# Side-chain preferences of a minibinder against a Brugia timori GIT1 domain protein

The target was the ARF GTPase-activating protein GIT1 C-terminal domain-containing protein of Brugia timori, or possibly one domain of it. The site was largely helical, with adjoining loops, and the binder was an 83-residue miniprotein.

Target sequence: MVAILISRILTIIPEERRTPAVETCLQRMSDSTVILSAKCNAPTFSVNDTCAAAFAVANSAKQLLVNVHQF

Starting binder: SKEKKKYKKKLKQIKKVRDEIKRIKKLLDKLEERVKKAKKEGDDDSDDVKSAEKIVKKAKKEINELLDEVDKLIEKYSKKIRD

The two are predicted to dock like this:
């Protein structure tokens, strides 16, 4: 799932906007989404761990928007 | 024309990206439900649960903003296909 998410988002970003900063944001967003999914589906629910993953997803999405104001 | 077919292919890819972001939104909705349930069942006013509610709201706001930008991109390419 992680490789598919990164690949699909990269296809819609203009090549001139595919900077290392954008790729880093995508990698962090993808990694955080994997962790979020795992924590949400875990047999033992850890509020702190799961919300830390959600915070990372949110921050990565915000940074992506800042770095790619035109998709 | 070749250019309209290129735009249609790109539009299809953008819609797949929207679907992936919507999947993230559904995960956040599920997280919100679990936090609310933990708050009720725990009968606990711990700072952890209060912080979790705020974090989930902020995360949903940022994901919705990302979805809005993707929707703008969909409209942009849809217009290019019509024109």
């Amino acid at each position: 799932m992680v490789a598919i998410l990164i690949s699909r988002i990269l296809t819609i970003i203009p090549e001139e906007r595919r900077t290392p900063a954008v790729e880093t944001c995508l990698q962090r967003m993808s990694d955080s989404t994997v962790i979020l999914s795992a924590k949400c589906n875990a047999p033992t629910f850890s509020v702190n761990d799961t919300c830390a993953a959600a915070f990372a997803v949110a921050n990565s999405a915000k940074q992506l928007l800042v770095n790619v104001h035109q998709f | 024309s070749k250019e309209k077919k290129k735009y249609k292919k790109k539009l299809k890819q953008i819609k797949k990206v929207r679907d992936e972001i919507k999947r993230i939104k559904k995960l956040l909705d599920k997280l919100e439900e679990r936090v609310k349930k933990a708050k009720k069942e725990g009968d606990d006013d711990s700072d952890d649960v209060k912080s979790a509610e705020k974090i989930v709201k902020k995360a949903k706001k940022e994901i919705n903003e990302l979805l809005d930008e993707v929707d703008k991109l969909i409209e942009k390419y849809s217009k290019k296909i019509r024109d």

Binding was never measured, and all structures and outcomes described here were computed. The starting binder could not be placed on the target with confidence. Each candidate was made from, and compared with, the best design up to that point, called the working design.

## The surfaces around target Lys62 and Ile12

Given E62R, predicted binding to the target rose, and the swap was kept. The binder now had a defined position, with Arg62 of its second helix lying against target Ala58 and Lys62. Since this brought two positive charges together, packing by the long arginine side chain was a likelier explanation than local charge attraction.

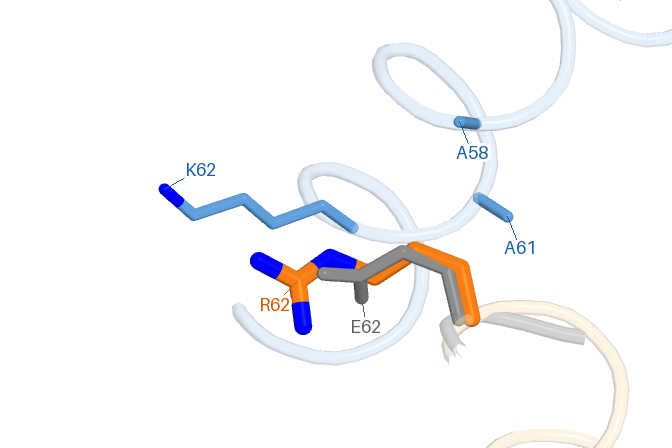
E62R beside target Ala58, Ala61 and Lys62, with the old side chain gray, the new one orange and target residues blue. Throughout, dashed lines are the polar contacts of just the one model drawn; some don't hold up in repeat predictions, and the text doesn't count them.

V17A/V70I seemed to enhance modelled affinity, and both swaps were retained. In the binder's first helix, Val17 had rested on target Arg8, Ile9 and Ile12, which Ala17 only grazed. Binder Ile70 reached target Ile12, whereas Val70 had lacked a steady partner. Binder Gln13 also gained a backbone hydrogen bond to target Thr11. The smaller alanine may have let the helix settle, but neither swap was tested alone.

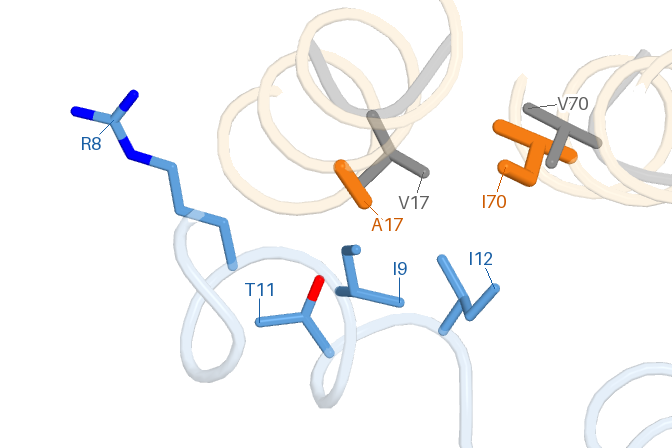
V17A/V70I with target Arg8, Ile9, Thr11 and Ile12.

R62V, compared with the working design, produced tighter predicted binding and was carried forward. Binder Val62 kept the contact with target Lys62 and exchanged target Ala58 for Ala61. Valine plausibly supplied nonpolar packing without the repulsion between arginine and lysine.

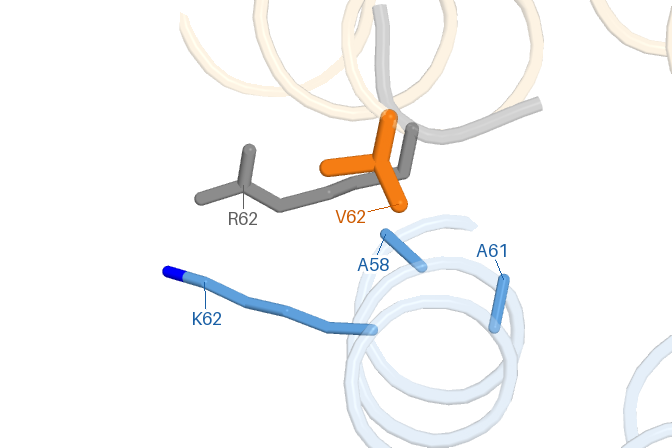
R62V with target Ala58, Ala61 and Lys62.

## Target Phe45 and the middle of the site

With R34Y/A52Q/A59L, the modelled association deteriorated sharply. Binder Arg34 had hydrogen-bonded to the backbone of target Cys40 and leaned on Phe45, while binder Ala52 met target Cys51 and binder Ala59 skimmed target Ala54 and Ala58. The candidate had no reliable placement, so crowding at the former alanines and loss of the hydrogen bond remained conjectures.

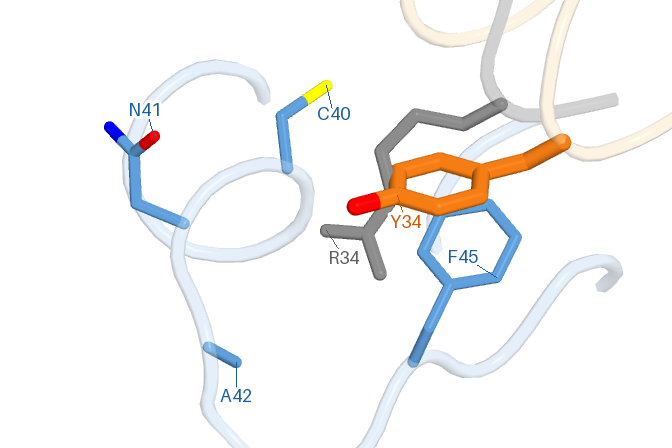
R34Y with target Cys40, Asn41, Ala42 and Phe45.

After I24R/L28N/K30R, predicted affinity was lower. Binder Ile24 had contacted target Ile4 and Met29; in a shifted pose, arginine formed hydrogen bonds to target Ser32, Thr33, Ser60 and the Met29 backbone. Binder Asn28 met target Val57, and binder Arg30 preserved the bond to target Asn41. The new bonds apparently failed to offset two lost hydrophobic side chains and broken bonds to target Thr11.

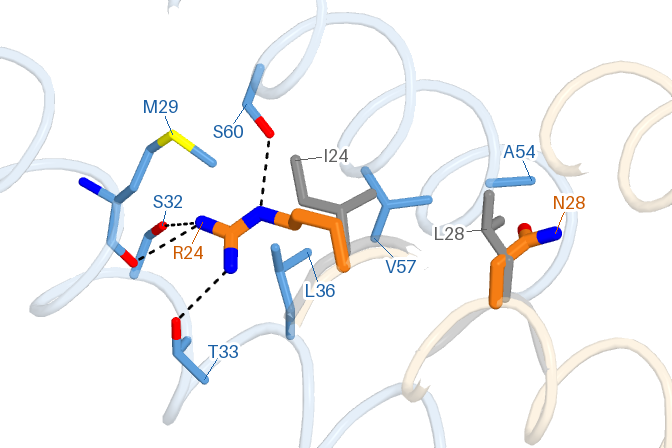
I24R/L28N, with the old binder laid onto the new pose, near target Met29, Ser32, Thr33, Val57 and Ser60.

## Target Arg8, Cys51 and Leu36

E20S was expected to lower affinity for the target. Binder Glu20 had formed a salt bridge with target Arg8, hydrogen-bonded to the Leu5 backbone and packed against both residues and Ile9. Serine, short and uncharged, offered only a hydrogen bond to target Arg8, suggesting that this position needed reach, negative charge or both.

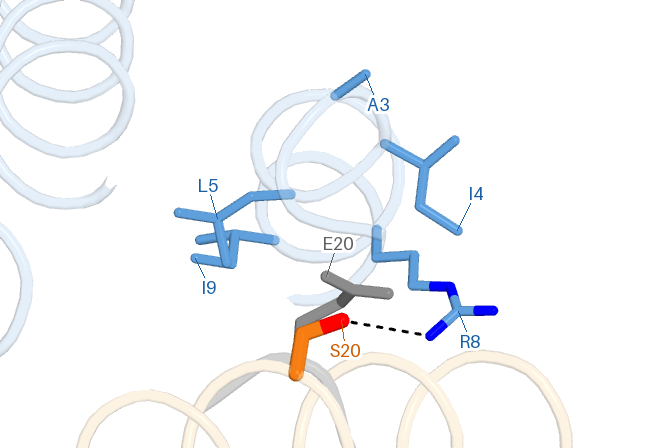
E20S with target Leu5, Arg8 and Ile9.

Given I55L, computed binding dropped. Binder Ile55 had touched target Cys51 and Phe55, but leucine kept only the latter, and binder Asp48 lost its hydrogen bond to target Asn48. As the two isomers are similarly hydrophobic, the position of the branch probably mattered.

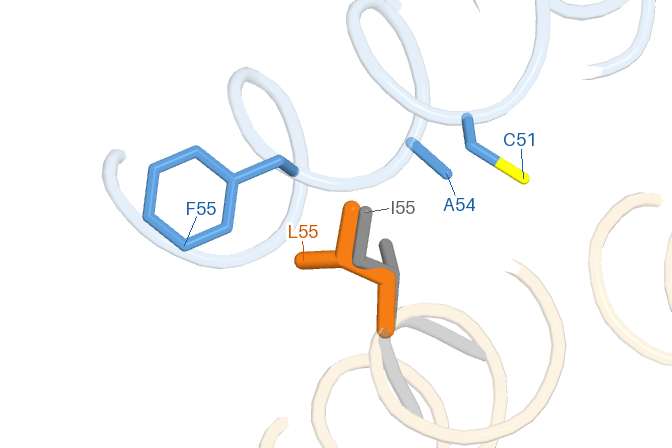
I55L with target Cys51, Ala54 and Phe55.

L27D/L31Q/V62A seemed to diminish predicted affinity greatly. Binder Asp27 stayed against target Leu36 and Ser37, placing a charge where leucine had been. Binder Gln31 gained a hydrogen bond to target Thr50 but gave up leucine's contacts with target Phe45 and Cys51, and binder Ala62 no longer reached target Ala61. Poorer hydrophobic packing was a likely cause, though the swaps could not be separated.

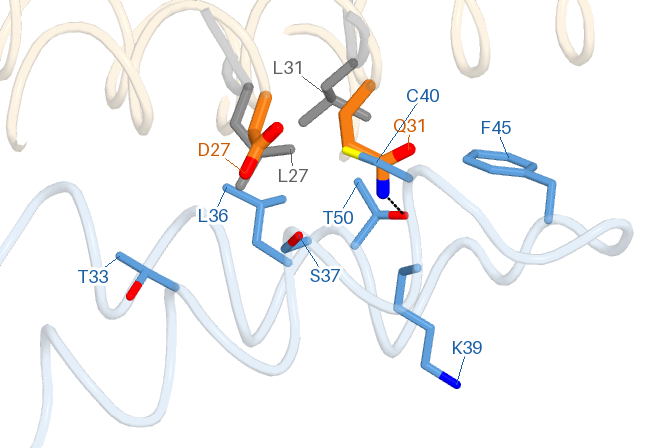
L27D/L31Q with target Leu36, Ser37, Cys40, Phe45 and Thr50.

## Target Thr11 and the helix bearing Leu65

I14H produced modelled binding roughly equivalent to that of the working design and was not adopted. Binder Ile14 had only brushed target Thr11 and Ile12. Histidine settled against the latter, while binder Lys10 lost its bond to the target Thr11 backbone, so gain and loss may have cancelled.

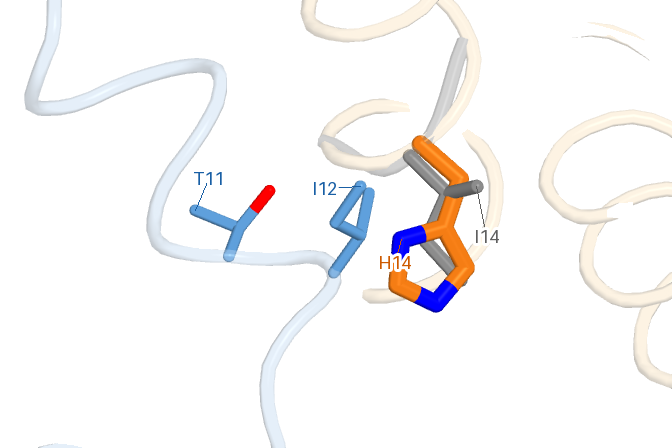
I14H with target Thr11 and Ile12.

With D48N/V62Y, the predicted association seemed to deteriorate. Binder Asn48 lost the hydrogen bond that aspartate had made to target Asn48. Binder Tyr62 spread across target Ala58, Lys62 and Leu65 but left Ala61, and binder Glu69 lost contact with target Leu65. The ring may have been too bulky for this surface, although its effect was not isolated.

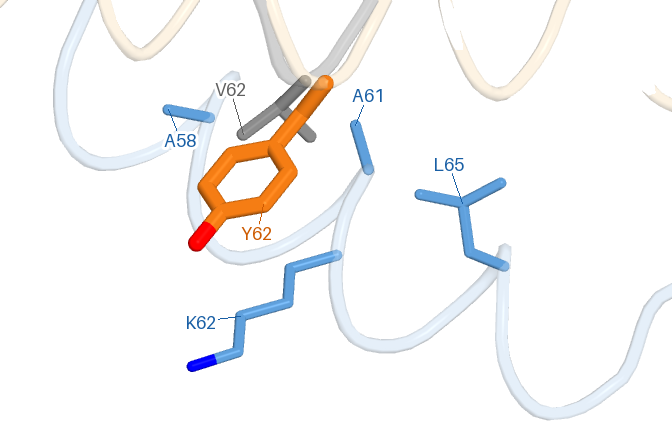
V62Y with target Ala58, Ala61, Lys62 and Leu65.

After L31I/A59G/L66E, computed affinity was much lower, and no dependable pose remained. Binder Leu31 had nestled among target Cys40, Phe45, Thr50 and Cys51, and binder Leu66 had covered target Leu65. Altered branching, a helix-weakening glycine and a charge facing leucine could each have contributed.

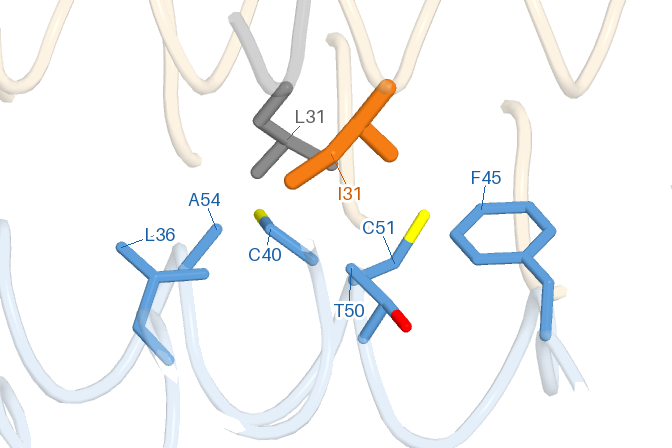
L31I with target Cys40, Phe45, Thr50 and Cys51.

## Along the binder's first helix

A17D/R23L/R34L was expected to leave affinity about intact and was not taken forward. Unlike alanine, binder Asp17 hydrogen-bonded to target Thr11 and the Ile12 backbone. Binder Leu23 and Leu34 lost the arginines' bonds to the backbones of target Ala3 and Cys40, respectively, though Leu34 still lay on target Phe45. New polar contacts perhaps compensated for the old ones.

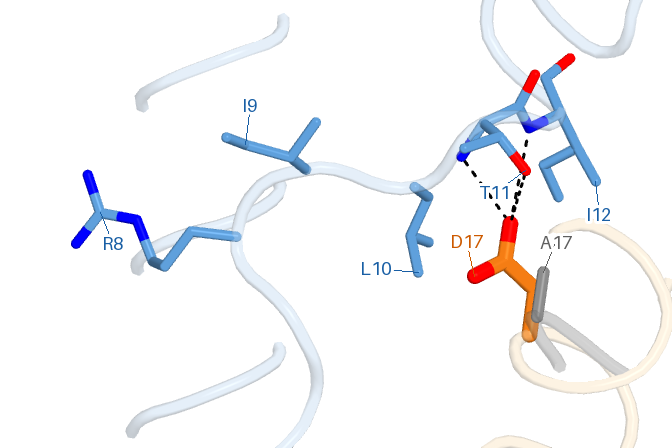
A17D with target Leu10, Thr11 and Ile12.

Given A17F, predicted binding fell. Where alanine had made only glancing contacts, binder Phe17 pressed on target Ile9 and Leu64, and binder Lys10 and Gln13 both lost their hydrogen bonds to target Thr11. The large ring probably disturbed the seating of the helix.

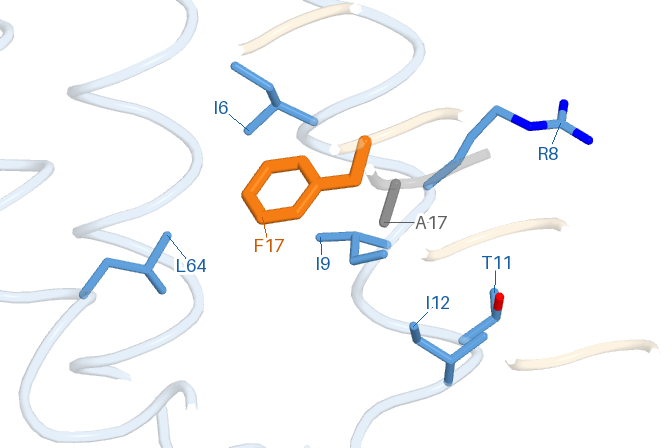
A17F with target Ile9, Thr11, Ile12 and Leu64.

K30H seemed to leave modelled affinity essentially intact, and lysine stayed in the working design. Binder Lys30 had hydrogen-bonded to target Asn41, whereas histidine rested on target Cys40. That bond therefore appeared replaceable.

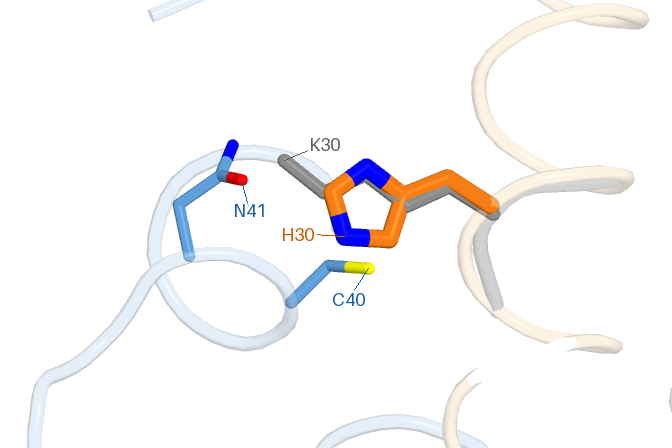
K30H with target Cys40 and Asn41.

R23L/L27I/R34E produced far looser predicted binding than the working design. Binder Leu23 met target Ile4, binder Ile27 kept target Leu36 and Ser37, and binder Glu34 kept target Phe45, but both arginines' bonds to the target backbone disappeared. A near-neutral candidate had also lost those bonds, so they offered an incomplete explanation. Branching at binder position 27, negative charge at 34 or the absence of a compensating Asp17 may have made the difference.

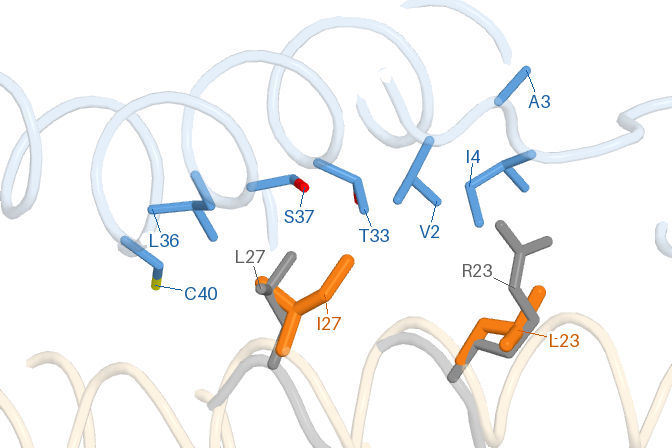
R23L/L27I with target Ala3, Ile4, Leu36 and Ser37.

## The edge at target Val47

With A38V/D48N/A59S, the modelled association seemed to improve, and all three swaps were kept. Binder Ala38 had touched only target Phe45, while valine also reached Val47. Binder Asn48 again lost the bond to target Asn48, and binder Ser59, like alanine, made only faint contact near target Ala54 and Ala58. Elsewhere, binder Ile24 and Leu28 gained packing against target Val57 and Ala54, respectively. Broader nonpolar contact was a plausible cause, but no single swap could be credited.

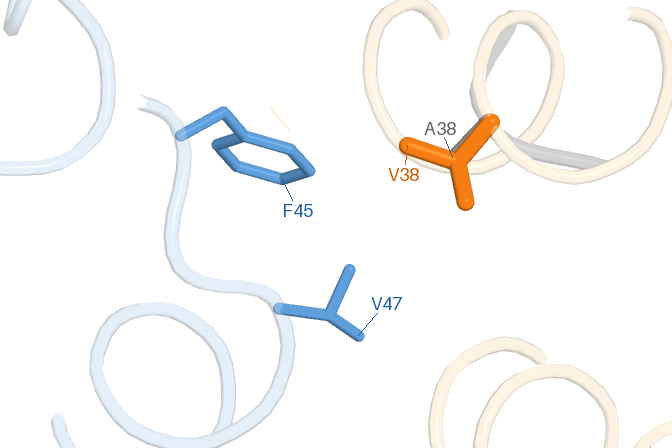
A38V with target Phase45 and Val47.

## What the target wanted from a binder

This last candidate was the best overall. It carried V17A/A38V/D48N/A59S/E62V/V70I, had a confidently modelled interface and was predicted to bind far better than the starting binder.

Final binder: SKEKKKYKKKLKQIKKARDEIKRIKKLLDKLEERVKKVKKEGDDDSDNVKSAEKIVKKSKKVINELLDEIDKLIEKYSKKIRD

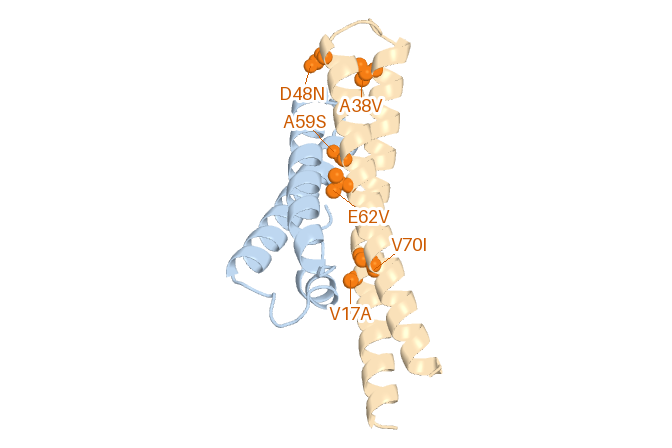
The final complex, with the target pale blue, the binder pale orange and side chains that differ from the start as orange spheres.

The predictions favored an aliphatic face spread over two helices. On the binder's first helix, Ile21 and Ile24 covered the region of target Ile4, Ile9 and Met29, binder Leu27 met target Leu36, and binder Leu31, Val35 and Val38 gathered around target Phe45. On the second, binder Ile55 met target Cys51, binder Val62 and Leu66 followed the target helix from Ala58 to Leu65, and binder Ile70 and Leu73 covered target Ile12.

Single swaps gave the clearest preferences in the binder: glutamate over serine at 20, opposite target Arg8; isoleucine over leucine at 55; valine over either charged residue at 62; and alanine over phenylalanine at 17. Positions 14 and 30 tolerated histidine. Hydrogen bonds from binder Lys10, Gln13, Arg23 and Arg34 bordered the hydrophobic face, though they appeared exchangeable for other contacts.

With less certainty, because the swaps came in groups, the predictions disfavored polar replacements at binder positions 24, 27, 28, 31 and 66, isoleucine at 27 or 31, and bulky side chains at 52, 59 and 62.